Antibody Fv designs against a Thioalkalivibrio helix-turn-helix transcriptional regulator

Target sequence: MPDNVQDPVYLSERDIARRYGVHPKTPWYWLKSSDFPEPVRLGPRCTRWRLEDLQAWEARRAGGTE

Starting Fv, numbered sequentially along each chain: VH: EVQLVESGGGLVQPGGSLRLSCAASGFIFSSEHIHWVRQAPGKGLEWVAVVFPKNGKANYADSVKGRFTISADTSKNTAYLQMNSLRAEDTAVYYCSRDQFLHPFILDYWGQGTLVTVSS VL: DIQMTQSPSSLSASVGDRVTITCRASQDDDIDSAWYQQKPGKAPKLLIYSADKLQSGVPSRFSGSRSGTDFTLTISSLQPEDFATYYCQQIDLDRITSTFGQGTKVEIK

A model of the two together, with the target as the first chain:
């Protein structure tokens, strides 16, 4: 995948693991177990999450936590 | 404080059924995952099942798949384990437990356990 | 499925001893892990998560480590309250399952 940080940012499962301090399998588990955002398919074997979707999800969790 | 309280254990004959309850408090029930773990007398721990209250989906250990059903009622902050076609090897103390969302399957809070005895 | 082999099954030790308990997983990839302590008649208590992270409120004499498929719990200086049974746990997020080791009973010598 091209890396262009001035345009939409896409994160791999390893990027998500670093972002949240979790195991790289965790984002796939969260798809099955929660309302974690669906990834997008950018090409063969290239599946990524949009940063803006992750940030929206983060905001929803922060606003809904007690 | 986080609390999990199991109930519904008892004596049942092979082939019978029993429903366990896990009453939860002290956390947002719909945001966490609930597990059942069992321990046969004098034996080790065996993971049984997980339910995701957010979407109602579940998964099971092979030893119970097709016979046990885990579920969650978010209006009552309660998880259930419906056990059908019970066998002697299902005799155990059944614990309800919660995982940490950031660390799936890491069981940080446990109930006191409820005993299920399957005997003729 | 991931198979877990925990050793030893039991050990005798004195207060002050260094105690090491090992778990070996049958597969290396896709594994997260934890360690639990259980005393008779009580529910298990989480000690270590993510192989080496200490749970809040657990004394620093407990530590965990990983080398490949080998996971180790160490008690640096055994205390009277540490006589218990210890379980390792492996987690398979792809299969959405978990496996516990068979347990290690730590007894007073």
């Amino acid at each position: 995948m091209p890396d262009n940080v001035q345009d939409p940012v896409y994160l791999s499962e390893r990027d998500i693991a670093r972002r949240y301090g979790v195991h790289p399998k965790t984002p796939w588990y969260w798809l099955k177990s929660s309302d974690f955002p669906e990834p997008v398919r950018l090409g063969p074997r290239c599946t990524r999450w949009r940063l803006e979707d992750l940030q929206a999800w983060e905001a929803r969790r922060a606003g809904g936590t007690e | 404080e986080v609390q999990l309280v199991e109930s519904g254990g008892g004596l049942v004959q092979p082939g019978g059924s029993l429903r366990l309850s896990c009453a939860a408090s002290g956390f947002i029930f719909s945001s966490e995952h609930i597990h059942w773990v069992r321990q046969a007398p004098g034996k080790g721990l065996e993971w049984v099942a997980v339910v995701f209250p957010k979407n109602g989906k579940a998964n099971y250990a092979d030893s119970v798949k097709g016979r046990f059903t885990i579920s969650a009622d978010t209006s009552k902050n309660t998880a259930y384990l419906q056990m059908n076609s019970l066998r002697a090897e299902d005799t155990a103390v059944y614990y309800c437990s919660r995982d940490q969302f950031l660390h799936p399957f890491i069981l940080d809070y446990w109930g006191q356990g409820t005993l299920v005895t399957v005997s003729s | 499925d991931i198979q877990m082999t925990q050793s030893p099954s039991s050990l005798s030790a004195s207060v002050g001893d260094r105690v090491t308990i090992t778990c070996r997983a049958s597969q290396d990839d896709d594994i997260d892990s934890a360690w639990y302590q259980q005393k008779p008649g009580k529910a298990p208590k989480l000690l270590i998560y993510s192989a080496d992270k200490l749970q809040s409120g657990v004394p620093s004499r407990f530590s965990g480590s990983r080398s490949g498929t080998d996971f180790t719990l160490t008690i640096s200086s055994l205390q009277p309250e540490d006589f218990a049974t210890y379980y390792c746990q492996q987690i398979d997020l792809d299969r959405i399952t978990s496996t516990f080791g068979q347990g290690t009973k730590v007894e007073i010598k």

Every statement about binding here comes from a prediction of the interface, and both structures and outcomes are computed rather than measured.

Carrying VH H33Y and VH F105M, the first mutant is predicted to bind better than the starting design. In CDR-H1, the histidine hydrogen-bonded to target Y29 and the backbone of target S33. The larger tyrosine lies against target Y29, S33 and S34 and hydrogen-bonds to S33, while the methionine in CDR-H3 keeps the contact with Y29. The VH S31 backbone also gains a hydrogen bond to target R61. Broader coverage by tyrosine may explain the gain, though neither swap is tested alone. This mutant becomes the reference.

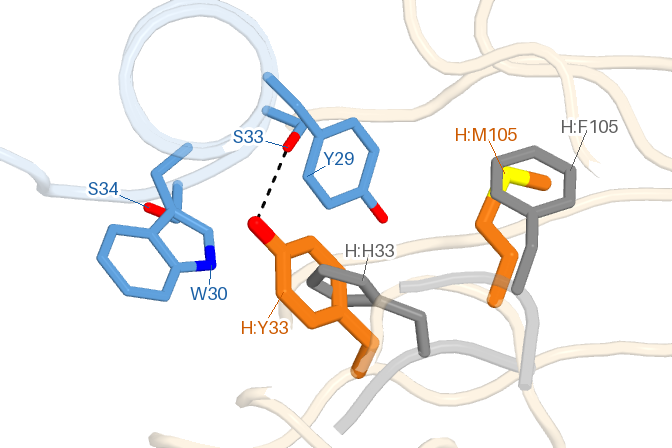
VH H33Y and F105M near target Y29, W30, S33 and S34, with old side chains gray, new ones orange and target residues blue. In every panel, a dashed line is a polar contact in that particular model; the text follows the consensus of the predictions, so the two can differ.

What VH I28R, S31D and N55K are predicted to do to binding is strengthen it. In CDR-H1, arginine trades isoleucine's contact with target G64 for a hydrogen bond to the backbone of target R61. VH D31 keeps its backbone bond to R61, though it sits near the like-charged target D35. In CDR-H2, lysine gives up a bond to the target S34 backbone and rests against D35, where positive charge plausibly helps. All three swaps enter the reference.

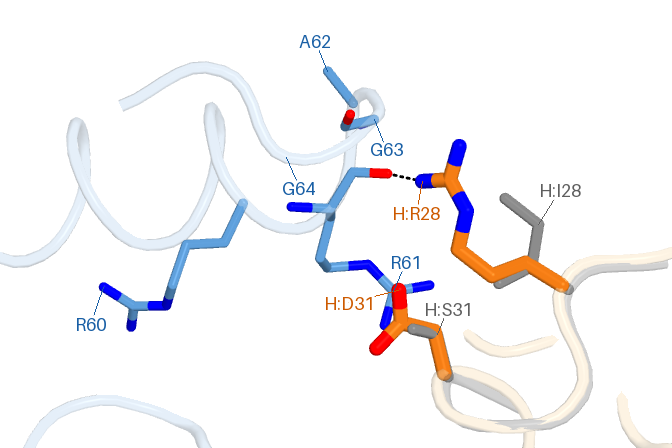
VH I28R and S31D beside target R60 through G64.

Following VH L102G and VL L93V, the complex shows severely impaired binding in the model. The CDR-H3 leucine packed against target V22 and W30, which glycine hardly reaches. The CDR-L3 valine still meets target Y29 and adds K25. Uncovering a hydrophobic patch is the likelier cost, and the reference stands.

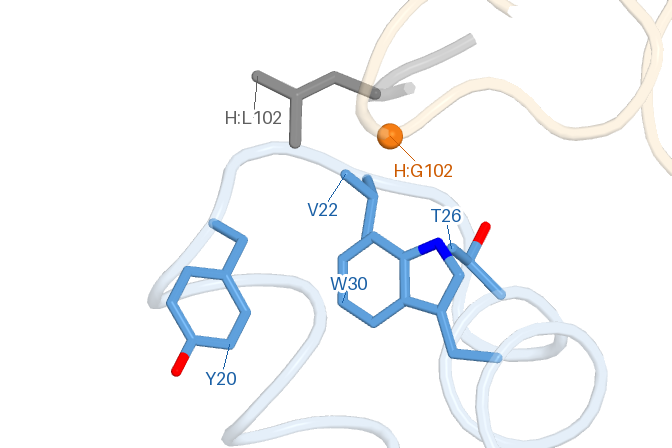
VH L102G with target Y20, V22, T26 and W30.

Under VL I31R and L93G, the interface is expected to stay about as strong. Arginine in CDR-L1 loses isoleucine's contacts with target H23 and K25, and glycine only grazes target Y29 and K32. Both original side chains thus seem dispensable, which points to VH L102G as the previous mutant's problem. Neither swap is kept.

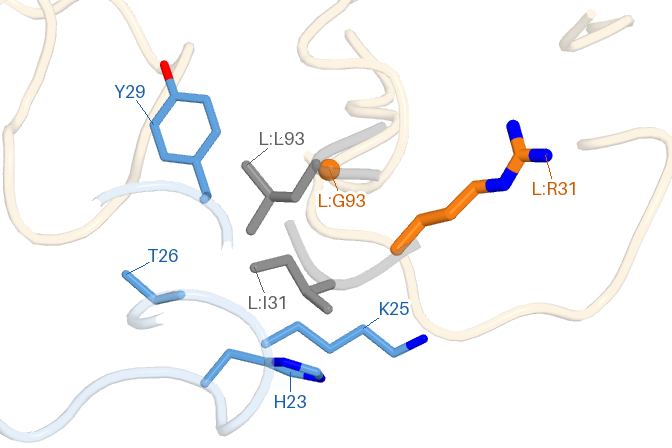
VL L93G and I31R with target H23, K25, T26 and Y29.

In this binder, VH Y33R, VH K57F and VL I31Y reduce predicted binding. Arginine still touches target Y29 and S33 but loses the S33 hydrogen bond and the contact with W30. Phenylalanine in CDR-H2 cannot make lysine's bonds to the backbone of target L31 and S34 and settles on K32, while the new VL tyrosine just brushes target H23. The binder shifts and loses its CDR-H1 bonds to target R61, so the swaps are dropped.

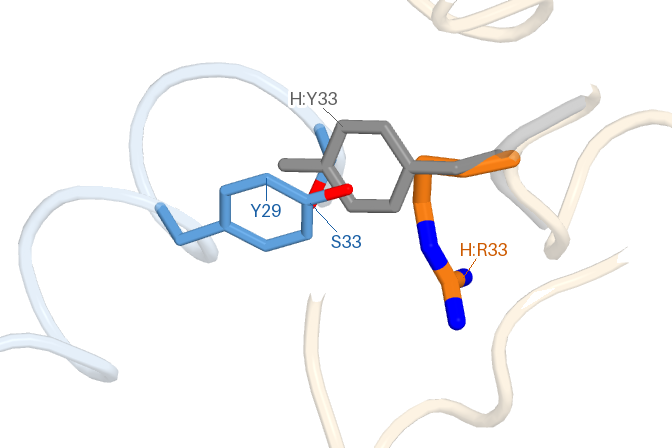
VH Y33R near target Y29 and S33, with the old binder overlaid on the new pose.

Carrying VH Y33A and VL L93F, the binder is predicted to bind far worse than the reference. Alanine scarcely reaches target Y29, leaving the tyrosine's space empty, and phenylalanine lies on target H23 and K25 instead of Y29. Again the pose moves and the bonds to target R61 go, suggesting that VH Y33 helps seat the whole loop. Neither swap is retained.

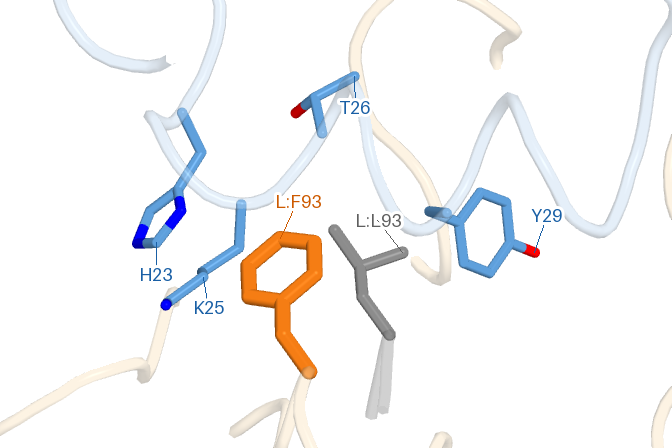
VL L93F with target H23, K25, T26 and Y29.

What VH L102M and VL D29S do to computed binding is leave it roughly as is. Methionine covers target V22 and W30 as leucine did, so another flexible hydrophobic side chain appears to serve. VL position 29 has no lasting target contact either way. The reference is unchanged.

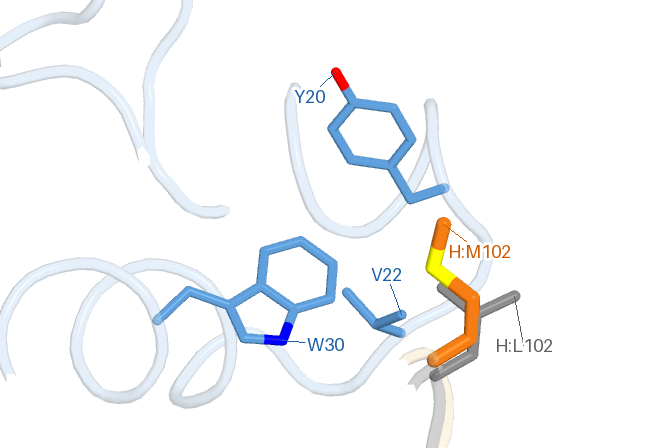
VH L102M with target Y20, V22 and W30.

Following VH Y33H and K55N, both returns to starting residues, the complex shows impaired predicted binding. Histidine keeps target Y29 and the hydrogen bond to S33 but misses W30. Asparagine leaves target D35 to bond with the K32 backbone, and CDR-H1 loses its bonds to target R61. The tyrosine and lysine, which seem to favor that hold as a pair, stay.

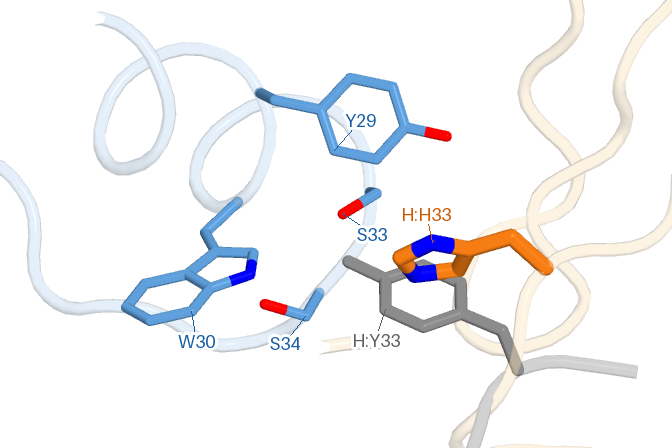
VH Y33H with target Y29, W30, S33 and S34.

Under VH R28K, VH F52R and VL D94W, the interface is predicted to become much weaker. No reliable pose emerges, so only the old contacts can be read. VH R28 bonded to the target R61 backbone, VH F52 lay on target S34 and D35, and VL D94 formed a salt bridge with target K25 that tryptophan cannot make. Any of these changes could matter, and none is kept.

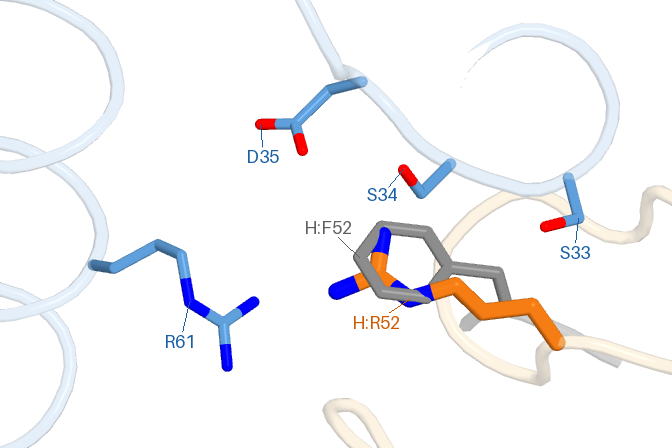
VH F52R with target S33, S34, D35 and R61.

In this binder, VH Y33N, VH K57N and VL L93F sharply reduce modelled binding. Asparagine at VH 33 hydrogen-bonds to target Y29 but lacks the ring's packing. Asparagine at VH 57 loses lysine's bonds to the target L31 and S34 backbone, perhaps for lack of reach. The phenylalanine again moves to target H23 and K25, and the bonds to target R61 disappear. The reference stands.

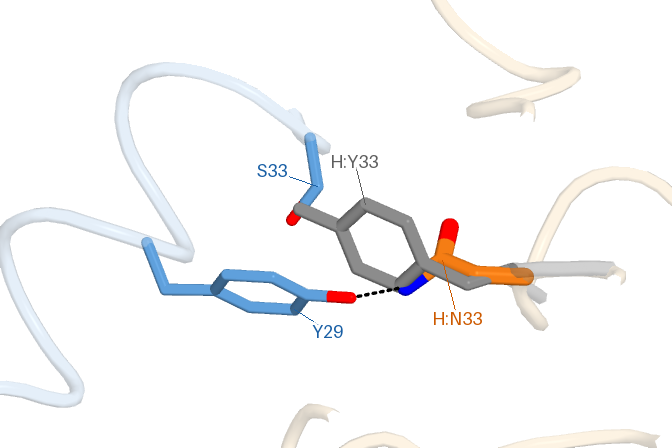
VH Y33N near target Y29 and S33, with the old binder overlaid on the new pose.

Carrying VH R28H, VH F52L and VL L93S, the binder is expected to bind far worse. The model cannot place it with confidence. Since VL 93 tolerated glycine, suspicion falls on losing the arginine that reached target R61 or the ring that covered target S34 and D35. The swaps are discarded.

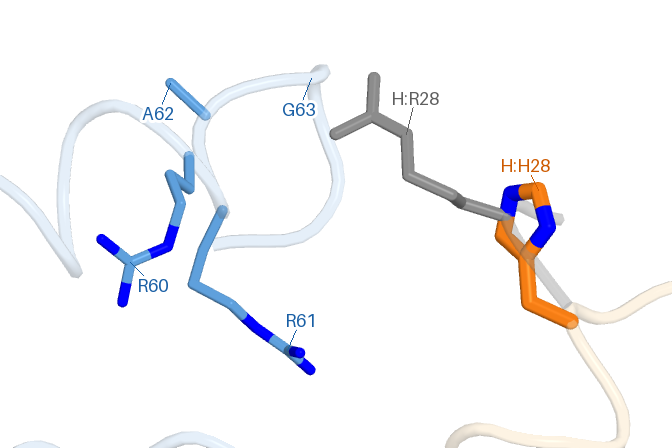
VH R28H with target R60 through G63.

What VL I31V and L93H do to predicted binding is leave it about the same. Valine falls out of contact with target H23 and K25, while histidine trades target Y29 for H23. Both positions again look permissive, and the reference is retained.

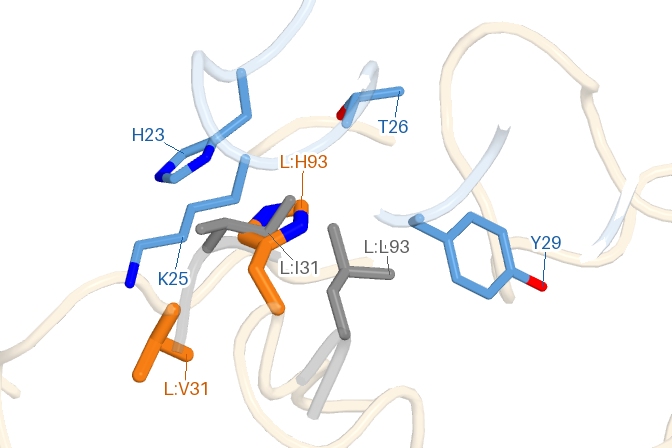
VL L93H and I31V with target H23, K25, T26 and Y29.

Following VH K55R and F101E, the complex shows greatly impaired binding in the prediction. There is no dependable pose to inspect. Arginine preserves the charge that faced target D35, whereas glutamate replaces a CDR-H3 ring packed against target W30, W57 and R61. Putting a charge against those tryptophans is the more probable cause. Neither swap goes forward.

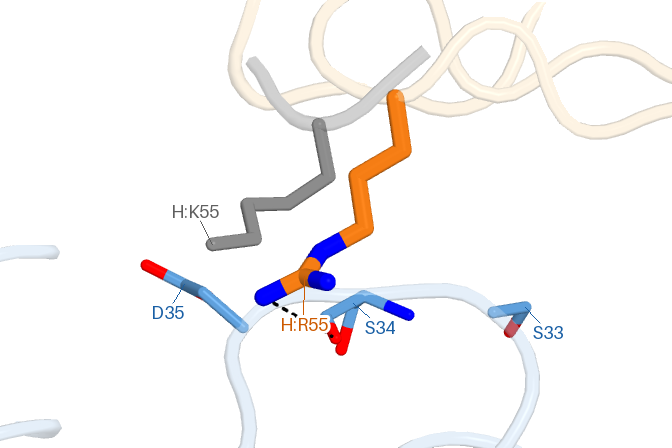
VH K55R with target S33, S34 and D35.

Under VH Q100P and VL D32Y, the interface is predicted to become stronger. Neither old residue had a steady target contact. The CDR-L1 tyrosine now packs against target H23 and hydrogen-bonds to its backbone and to target T26. Proline makes no lasting contact, though it may stiffen CDR-H3. These gains, whose shares cannot be separated, apparently outweigh losses that include the salt bridge from VH E32 to target R61. This mutant becomes the reference.

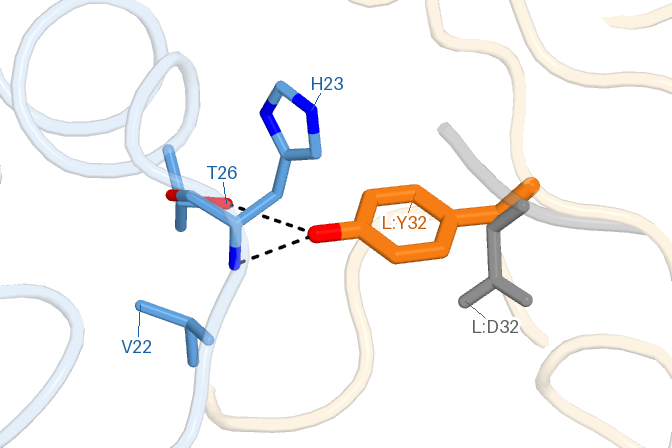
VL D32Y with target V22, H23 and T26.

In this binder, VH E32Q and VL I96F reduce computed binding. Glutamine removes a negative charge that only skimmed target R61, and phenylalanine touches target Y29 and K32 as isoleucine did. These contacts explain little, although VH M105 loses target Y29 and VL D94 loses its backbone bond to target K32, possibly through crowding by the ring. Both swaps are dropped.

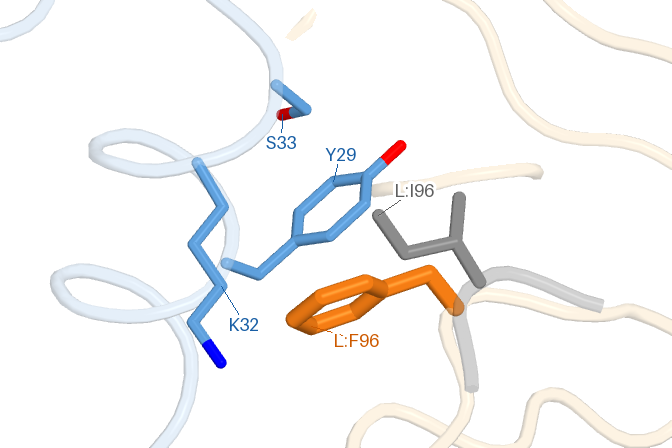
VL I96F with target Y29, K32 and S33.

Carrying VH Y33S and L102K, the binder is predicted to bind far worse than the reference. Serine hydrogen-bonds to target Y29 but gives up the tyrosine's packing and its bond to S33. Lysine leaves target W30 for V22 and a bond to the Y20 backbone. CDR-H1 again lets go of target R61, and the new polar bonds seem a poor exchange for the lost packing. The reference stays.

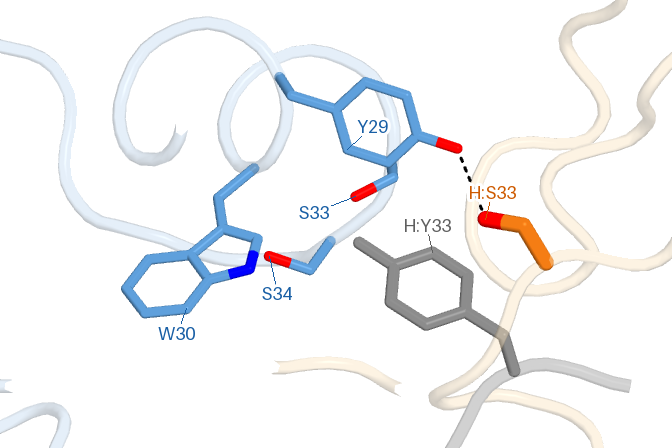
VH Y33S with target Y29, W30, S33 and S34.

What VH F52N and VL I96Y are expected to do to binding is weaken it greatly. No trustworthy pose results. Asparagine removes the ring over target S34 and D35, and tyrosine adds bulk where isoleucine met target Y29 and K32. Either could be responsible, and neither is kept.

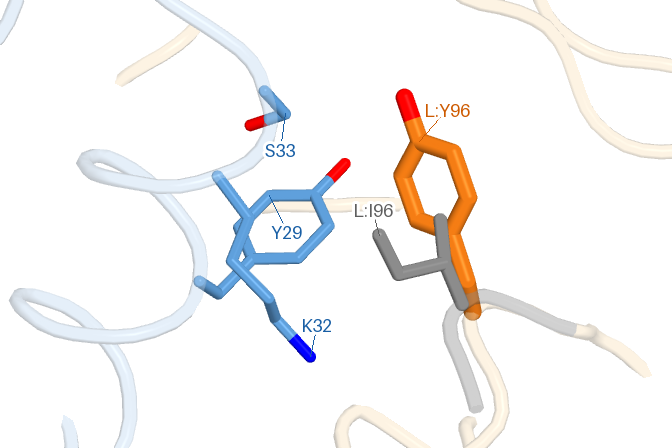
VL I96Y with target Y29, K32 and S33.

The best design carries VH I28R, S31D, H33Y, N55K, Q100P and F105M with VL D32Y. It has a confidently modelled interface and is predicted to bind far better than the start.

Final sequence: VH: EVQLVESGGGLVQPGGSLRLSCAASGFRFSDEYIHWVRQAPGKGLEWVAVVFPKKGKANYADSVKGRFTISADTSKNTAYLQMNSLRAEDTAVYYCSRDPFLHPMILDYWGQGTLVTVSS VL: DIQMTQSPSSLSASVGDRVTITCRASQDDDIYSAWYQQKPGKAPKLLIYSADKLQSGVPSRFSGSRSGTDFTLTISSLQPEDFATYYCQQIDLDRITSTFGQGTKVEIK

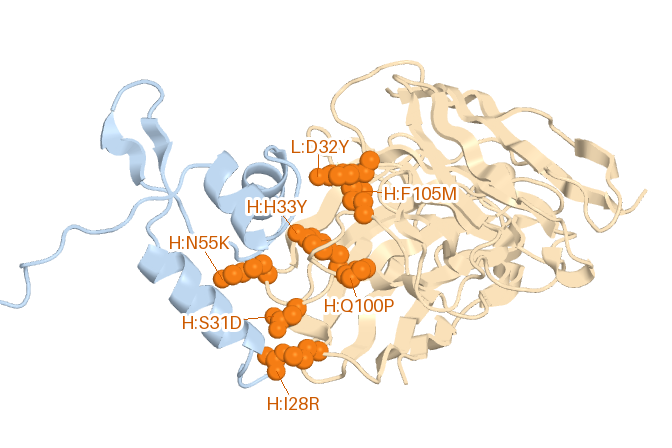
The final complex, with the target pale blue, the binder pale orange and side chains that differ from the start as orange spheres.

The predictions favor hydrophobic cover for the target's aromatic residues: VH F101 against target W30 and W57, leucine or methionine at VH 102 against W30, and VH Y33, P104 and M105 with VL I96 around target Y29. Tyrosine at VH 33 supplies both a ring and a hydrogen bond to target S33, and every mutant replacing it fares worse and loses the CDR-H1 bonds to target R61.

Around that core, the favored design places VH R28 on the target R61 backbone, VH F52 over target S34 and D35, and VH K54 and K55 by the acidic D35. VH K57 bonds to the target L31 and S34 backbone, VL D94 pairs with target K25, and VL Y32 reaches target H23 and T26. VL 29, 31 and 93 appear to tolerate change. Although swaps were always tested in combination, the predictions argue against replacing VH Y33 or F52, putting glycine or a charge at VH 102, making VH 101 acidic, or placing an aromatic ring at VL 96.